# Fitting a minibinder to a strand edge on a YgjP-like protein

An exposed β-strand edge poses a mixed chemical problem. Its backbone groups need precisely placed hydrogen-bond partners, nearby hydrophobic side chains need complementary shapes, and the surrounding charges must stay solvated or find a counterpart. Here such a site belongs to a YgjP-like metallopeptidase domain-containing protein from Clostridium sp. DSM 8431, and the binder is a mostly helical protein of 79 residues. All structures and binding outcomes described here are computational estimates, and none has been measured.

Target sequence: MFLGEVYKKVVIEQEFLKREFVCIDKDRLLINVKNKENELKVLEKFFREQCKTYIKEIVKEYISITGLVPKEIKIKEQKTKWGCCTYDNRIFINWKLIMARKSAIKYVIVHEMCHILEKNHSKNFWNKVNEFFPNYKIEDIYLKENGYLMKLKN

Starting binder: SELEEMLRRIARRLAPVMGREPSPEEVFDIAQDYLPLISDEGSVAVFTMDELVRKLEEYIRLARTKSEEEVAEILRRRQ

Backbone model:
Amino acid sequence: MFLGEVYKKVVIEQEFLKREFVCIDKDRLLINVKNKENELKVLEKFFREQCKTYIKEIVKEYISITGLVPKEIKIKEQKTKWGCCTYDNRIFINWKLIMARKSAIKYVIVHEMCHILEKNHSKNFWNKVNEFFPNYKIEDIYLKENGYLMKLKN
Amino acid sequence: SELEEMLRRIARRLAPVMGREPSPEEVFDIAQDYLPLISDEGSVAVFTMDELVRKLEEYIRLARTKSEEEVAEILRRRQ
């Protein structure tokens, strides 16, 4: 899955390929590798780079909407959560989040940005999340029910 | 093969900029010259098919009149 859509993986092995790359072609991911052993490594790099690019776009959009400015936005490997916000307003996003649908990704980013205003999950925090992302519970449920599918295998 | 199919699709779309339809081998060689200019070893570049074609068209146009170093600098700034 990528951005909530199911793609067919097509591995293209090219012995003399100078640079491995991924081409998105309709419902297919064309994974161009020097040898088949590199498939998962290249696919992880694809997801990490896409996550980095997409979350920067979304944060820029929500800075304009909310006026909330994080000190830093980065991707991170995380086992138990989709994102976090430090006390000094640095936001870290689990790169596997890029496999979720766009609305769920946006919800997580809004959630972490609201921690700039409220560091705990108080009533005021959830009121701000609802203000900037109405119906956020739909996305929260989606992530709880589907998060186990967001992995490199299958 | 999937490789041949991909290269033939790109070849047909590169025909206007090249003034003829290139062979799949020519498309492969062009891509192998282009990718190192925008992607470091160990990095993974990502394209849609349309984006890849547009990037290769841009590369072909620049390479006609500019050195490889000049092309690399131009492409890096546009990234």

In the starting model, the binder's Ala45, Phe47 and Met49 pair with the target backbone at Val22 and Ile24. The binder's first helix lies against target Val10, Ile12 and Leu30, while its second covers the target loop from Leu17 to Arg19. Each design makes one mutation in the incumbent, the best design so far.

## 1. A45P

Predicted binding is stronger with A45P, in the loop just before the binder's short strand. Alanine offers a backbone hydrogen bond to target Val22, and proline keeps it while adding packing against target Phe21. Elsewhere, binder Met6 reaches the same Phe21, binder Phe28 meets target Leu17, and binder Ser39 gains a hydrogen bond to target Arg19.

The ring probably helps both by supplying nonpolar surface and by restricting the loop's backbone, though these effects cannot be separated. This design becomes the incumbent.

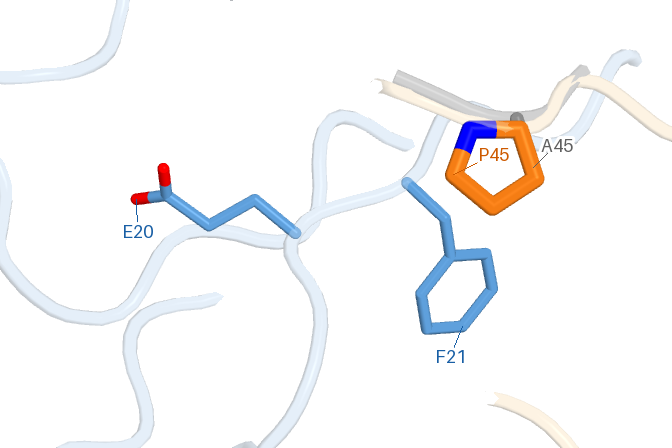
A45P beside target Glu20 and Phe21, with the old side chain gray, the new one orange and target residues blue. These views use one predicted model apiece and draw its polar contacts as dashes; the text goes by what most predictions agree on, which may be fewer bonds.

## 2. F47I

With F47I, in the binder's strand, the modelled interface deteriorates sharply. Isoleucine preserves the backbone hydrogen bonds to target Val22 and Ile24 but loses phenylalanine's contact with target Phe21, and binder Met6 comes off that ring too. A new salt bridge from binder Asp33 to target Lys18 does not compensate. Isoleucine generally suits strands, so the likely trouble is that its shorter, branched side chain cannot fill the ring's place. Phe47 stays.

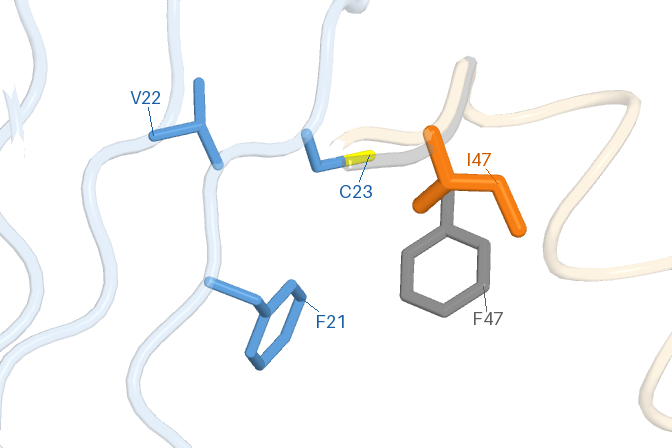
F47I with target Phe21, Val22 and Cys23.

## 3. D40E

The loop mutation D40E leaves predicted binding about the same. Either residue makes a backbone hydrogen bond to target Arg19, which should depend little on the length of the acidic side chain. Binder Met6 loses contact with target Ile12 at no evident cost. The incumbent is retained.

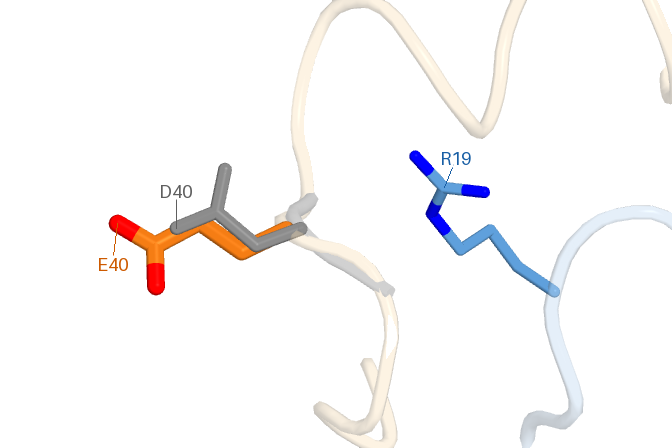
D40E next to target Arg19.

## 4. M6S

M6S, in the first helix, weakens predicted binding. Methionine extends among target Ile12, Phe21, Cys23 and Leu30, whereas serine only grazes target Arg28 and Leu30. Binder Glu2 also loses its packing against target Ile12, while binder Asp33 gains a salt bridge to target Lys18. A small polar side chain presumably leaves this hydrophobic patch poorly covered, and the mutation is dropped.

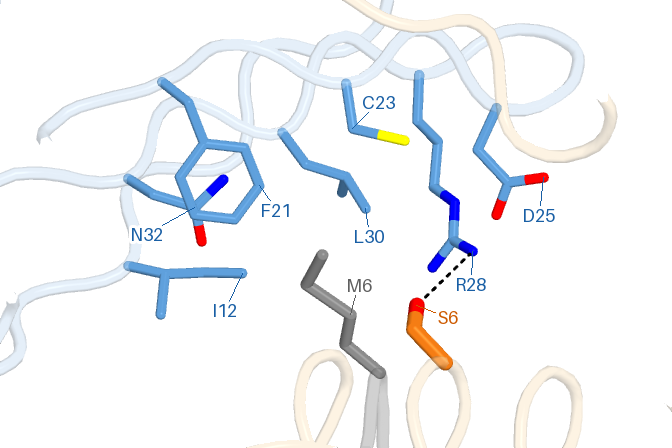
M6S amid target Ile12, Phe21, Cys23, Arg28, Leu30 and their neighbours.

## 5. R9K

The modelled interface holds steady with R9K, a turn further along the first helix. Like arginine, lysine forms a salt bridge with target Asp25 and sits close to the positive charge of target Arg28. With both the attraction and the possible repulsion preserved, the two cationic groups appear interchangeable. The incumbent keeps Arg9.

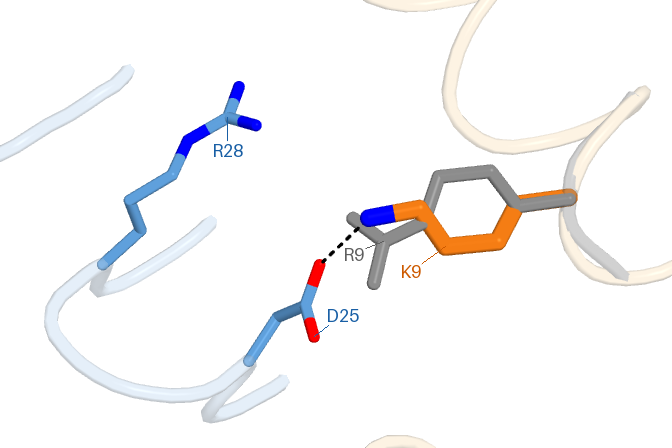
R9K near target Asp25 and Arg28.

## 6. D33W

D33W puts a large aromatic group on the second helix, and predicted binding hardly moves. Aspartate makes only glancing contact with target Lys18, and tryptophan finds no consistent partner on the target. Extra hydrophobic surface seems to earn nothing where there is nothing to bury it against. The mutation is not kept.

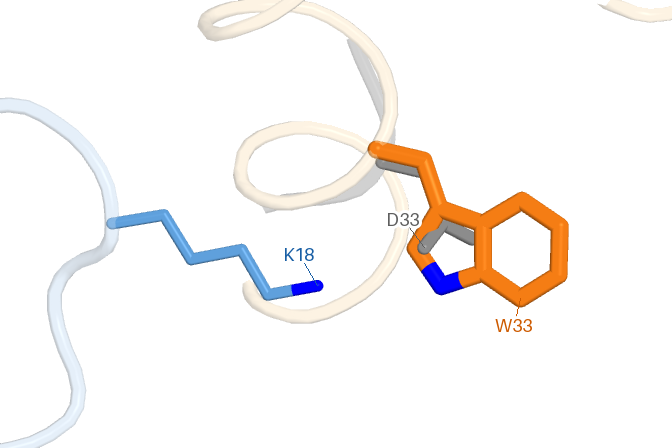
D33W and target Lys18.

## 7. E41P

With E41P, predicted binding is essentially unchanged. Glutamate at this loop position only brushes target Arg19, while proline rests against it, and binder Met6 loses contact with target Ile12. A new contact and a stiffer backbone therefore do not guarantee a gain, even in the loop where A45P helps. Glu41 remains.

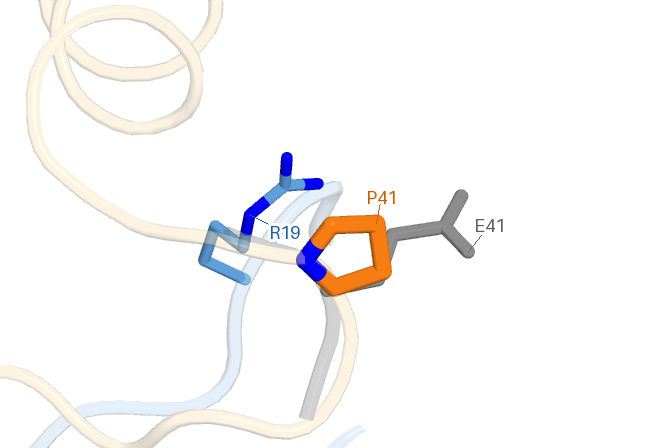
E41P alongside target Arg19.

## 8. E5Q

E5Q removes a negative charge from the first helix without appreciably altering predicted binding. Neither glutamate nor glutamine holds a lasting contact with the target, so this charge appears to matter little to the interface. The incumbent stands.

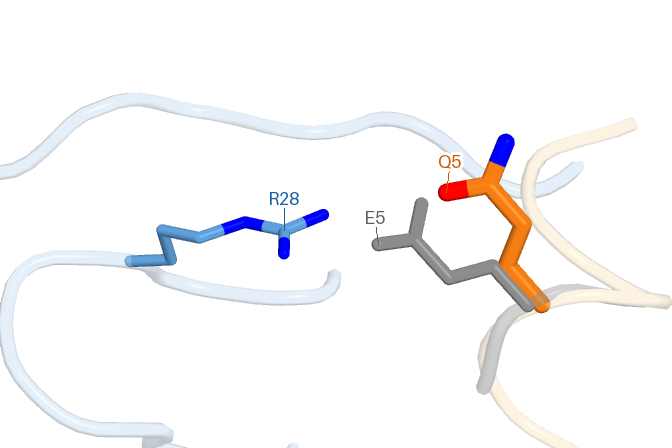
E5Q with target Arg28 in view.

## 9. Q32A

The modelled interface deteriorates with Q32A, in the second helix. Glutamine lies against target Leu17 and Lys18 and hydrogen-bonds to the Lys18 backbone, whereas alanine scarcely reaches Lys18. Binder Phe28 also loses target Leu17, and binder Met6 gives up target Phe21 while picking up target Asn32.

Truncation removes packing and a hydrogen bond together, so this design alone cannot tell us which matters more. Gln32 is retained.

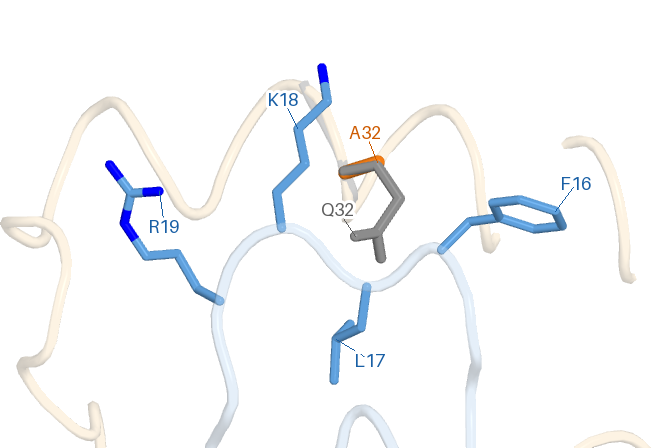
Q32A beside target Phe16, Leu17, Lys18 and Arg19.

## 10. F47Y

Predicted binding is much weaker with F47Y. The strand's backbone bonds to target Val22 and Ile24 survive, but neither Tyr47 nor binder Met6 packs against target Phe21. Aromatic character alone is evidently insufficient. The added hydroxyl may be hard to fit or to desolvate, displacing the ring, although the contacts do not establish that. The mutation is discarded.

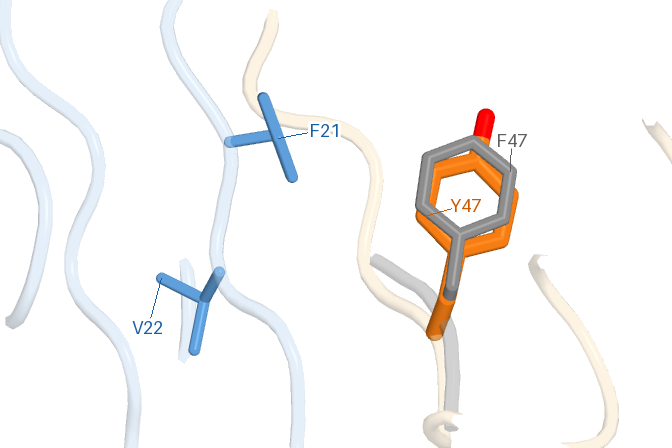
F47Y with target Phe21 and Val22.

## 11. R77A

R77A, in the binder's fourth helix, leaves the modelled interface about as good as before. Neither side chain engages the target in any sustained way, as fits a position away from the site. Binder Met6 loses target Ile12 here too, which suggests that this contact is marginal and comes and goes between models. The incumbent is unchanged.

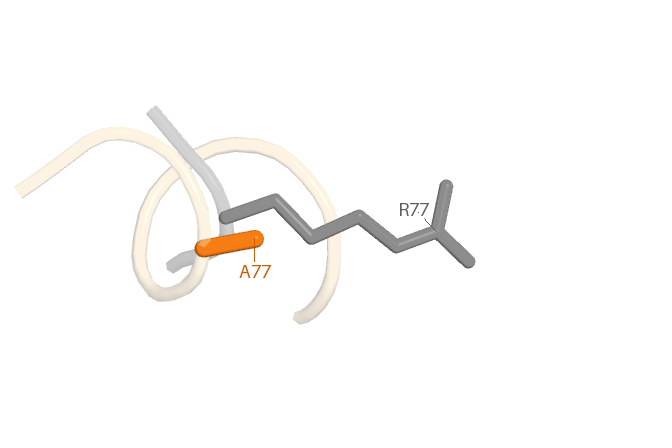
R77A, with no target residue close enough to be drawn.

## 12. D33K

Reversing a charge on the second helix with D33K makes little difference to predicted binding. Aspartate's slight contact with target Lys18 gives way to a lysine with no stable partner on the target, and binder Met6 again leaves target Ile12. If attraction to Lys18 were important, the reversal should carry a penalty. Together with D33W, this marks position 33 as tolerant, and Asp33 stays.

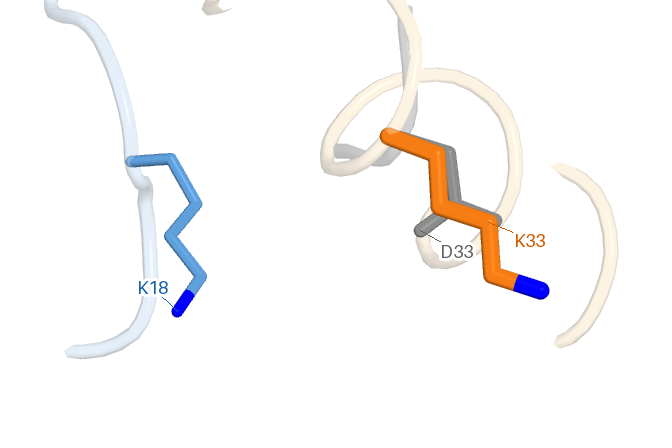
D33K near target Lys18.

## 13. F47L

F47L makes predicted binding weaker, though less severely than isoleucine or tyrosine does. The backbone still pairs with target Val22 and Ile24, but binder residues 47 and 6 both lose target Phe21. The salt bridge between binder Asp33 and target Lys18 reappears without rescuing the design.

Leucine branches at the same carbon as phenylalanine and may approximate its shape better than isoleucine, but the contacts do not explain the smaller penalty. The incumbent keeps Phe47.

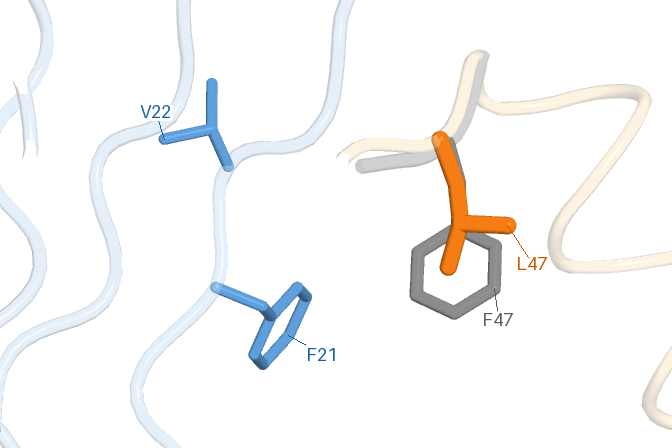
F47L next to target Phe21 and Val22.

## 14. Q32M

With Q32M, predicted binding stays level with the incumbent's. Methionine maintains the packing against target Leu17 and Lys18 but gives up the hydrogen bond to the Lys18 backbone, and binder Met6 loses target Ile12.

Set beside Q32A, this suggests that position 32 mainly needs enough length to lie along the target loop. The hydrogen bond is either dispensable or offset by methionine's greater hydrophobicity. The mutation is not carried forward.

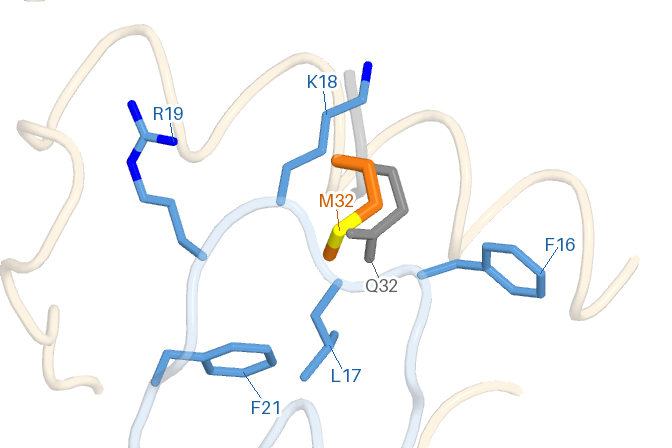
Q32M with target Phe16, Leu17, Lys18, Arg19 and Phe21.

## 15. V46F

The modelled interface improves with V46F, in the binder's strand. Valine touches target Ile24 and the target's own Phe46. The new ring keeps those contacts and extends to target Phe2, Val22 and Gln50. Nearby, binder Val44 gains packing against target Phe46 and a backbone hydrogen bond to target Glu49, while binder Met6 loses target Ile12.

Side chains alternate along a strand, so position 46 faces a different surface from position 47. Phenylalanine probably fills a largely nonpolar space between the target's strand and helix that valine only partly occupies. A45P+V46F becomes the incumbent.

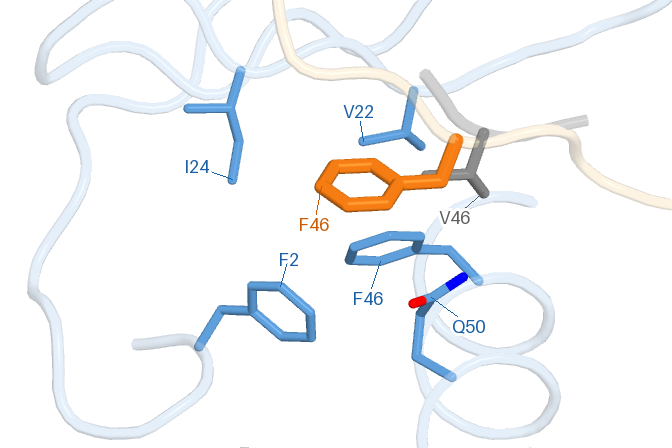
V46F among target Phe2, Val22, Ile24, Phe46 and Gln50.

## 16. F47N

Adding F47N to the new incumbent makes predicted binding far weaker. Phenylalanine packs against target Phe21 and pairs with the backbone of target Val22 and Ile24. With asparagine, the binder cannot be placed reliably, so there are no new contacts to interpret. A small amide plausibly fails to supply the nonpolar shape needed here, and the mutation is rejected.

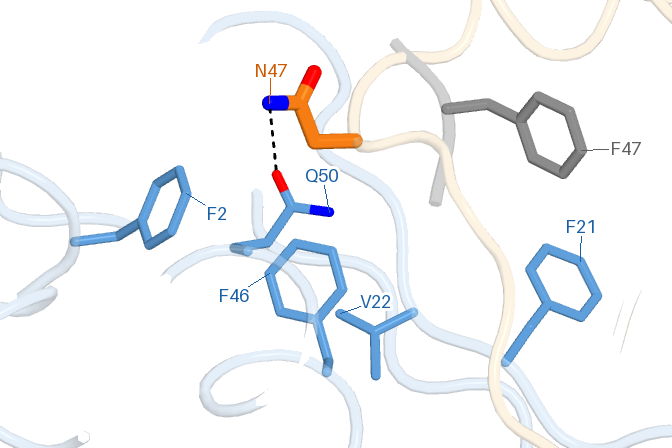
F47N with target Phe2, Phe21, Val22, Phe46 and Gln50.

## 17. F28N

F28N, in the second helix, has no clear effect on predicted binding. Phenylalanine lies against target Gln14 and Leu17, whereas asparagine hydrogen-bonds to Gln14. Binder Met6 gains contacts with target Ile12 and Asn32, and binder Gln32 loses its packing against target Lys18. The gains and losses may roughly cancel, with a polar contact standing in for a nonpolar one. Phe28 is kept.

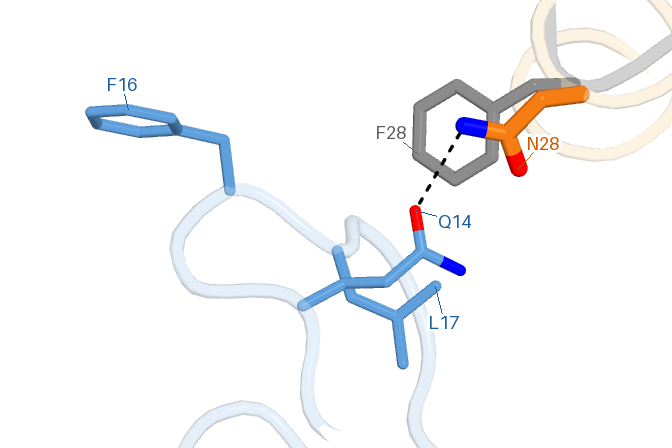
F28N beside target Gln14, Phe16 and Leu17.

## What the target wants from a binder

The best design is A45P+V46F. Its predicted binding is much stronger than that of the starting binder, and its interface is modelled with confidence.

Final binder: SELEEMLRRIARRLAPVMGREPSPEEVFDIAQDYLPLISDEGSVPFFTMDELVRKLEEYIRLARTKSEEEVAEILRRRQ

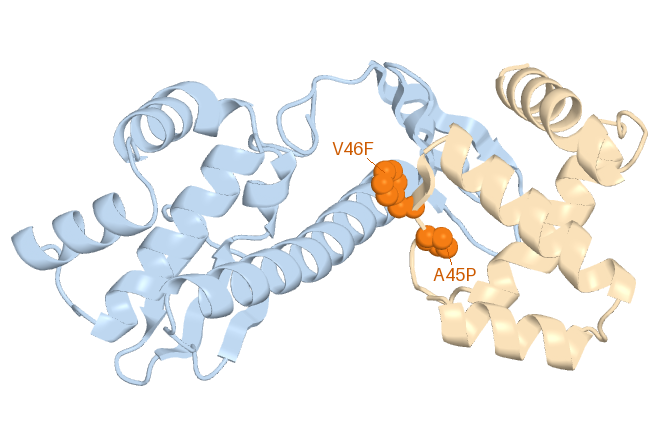
The final complex, with the target pale blue, the binder pale orange and the side chains changed by A45P+V46F as orange spheres.

The predictions favor a short binder strand paired with target Val22 and Ile24, with closely fitted hydrophobic side chains on both faces. On one face, binder Pro45, Phe47 and Met6 gather around target Phe21. On the other, phenylalanine at binder position 46 reaches more of the target than valine does. Position 47 appears especially strict, since leucine weakens predicted binding and isoleucine, tyrosine and asparagine weaken it greatly. Intact backbone pairing does not make up for lost side-chain fit.

On the binder's helices, the models favor a long nonpolar side chain at position 6, and one long enough at position 32, glutamine or methionine, to lie against target Leu17 and Lys18. The mutations tried at binder positions 5, 9, 28, 33, 40, 41 and 77 change little, although position 9 is only ever tested with a positive charge. The changes to avoid, by these predictions, are replacing Phe47 and cutting Met6 or Gln32 down to a small side chain.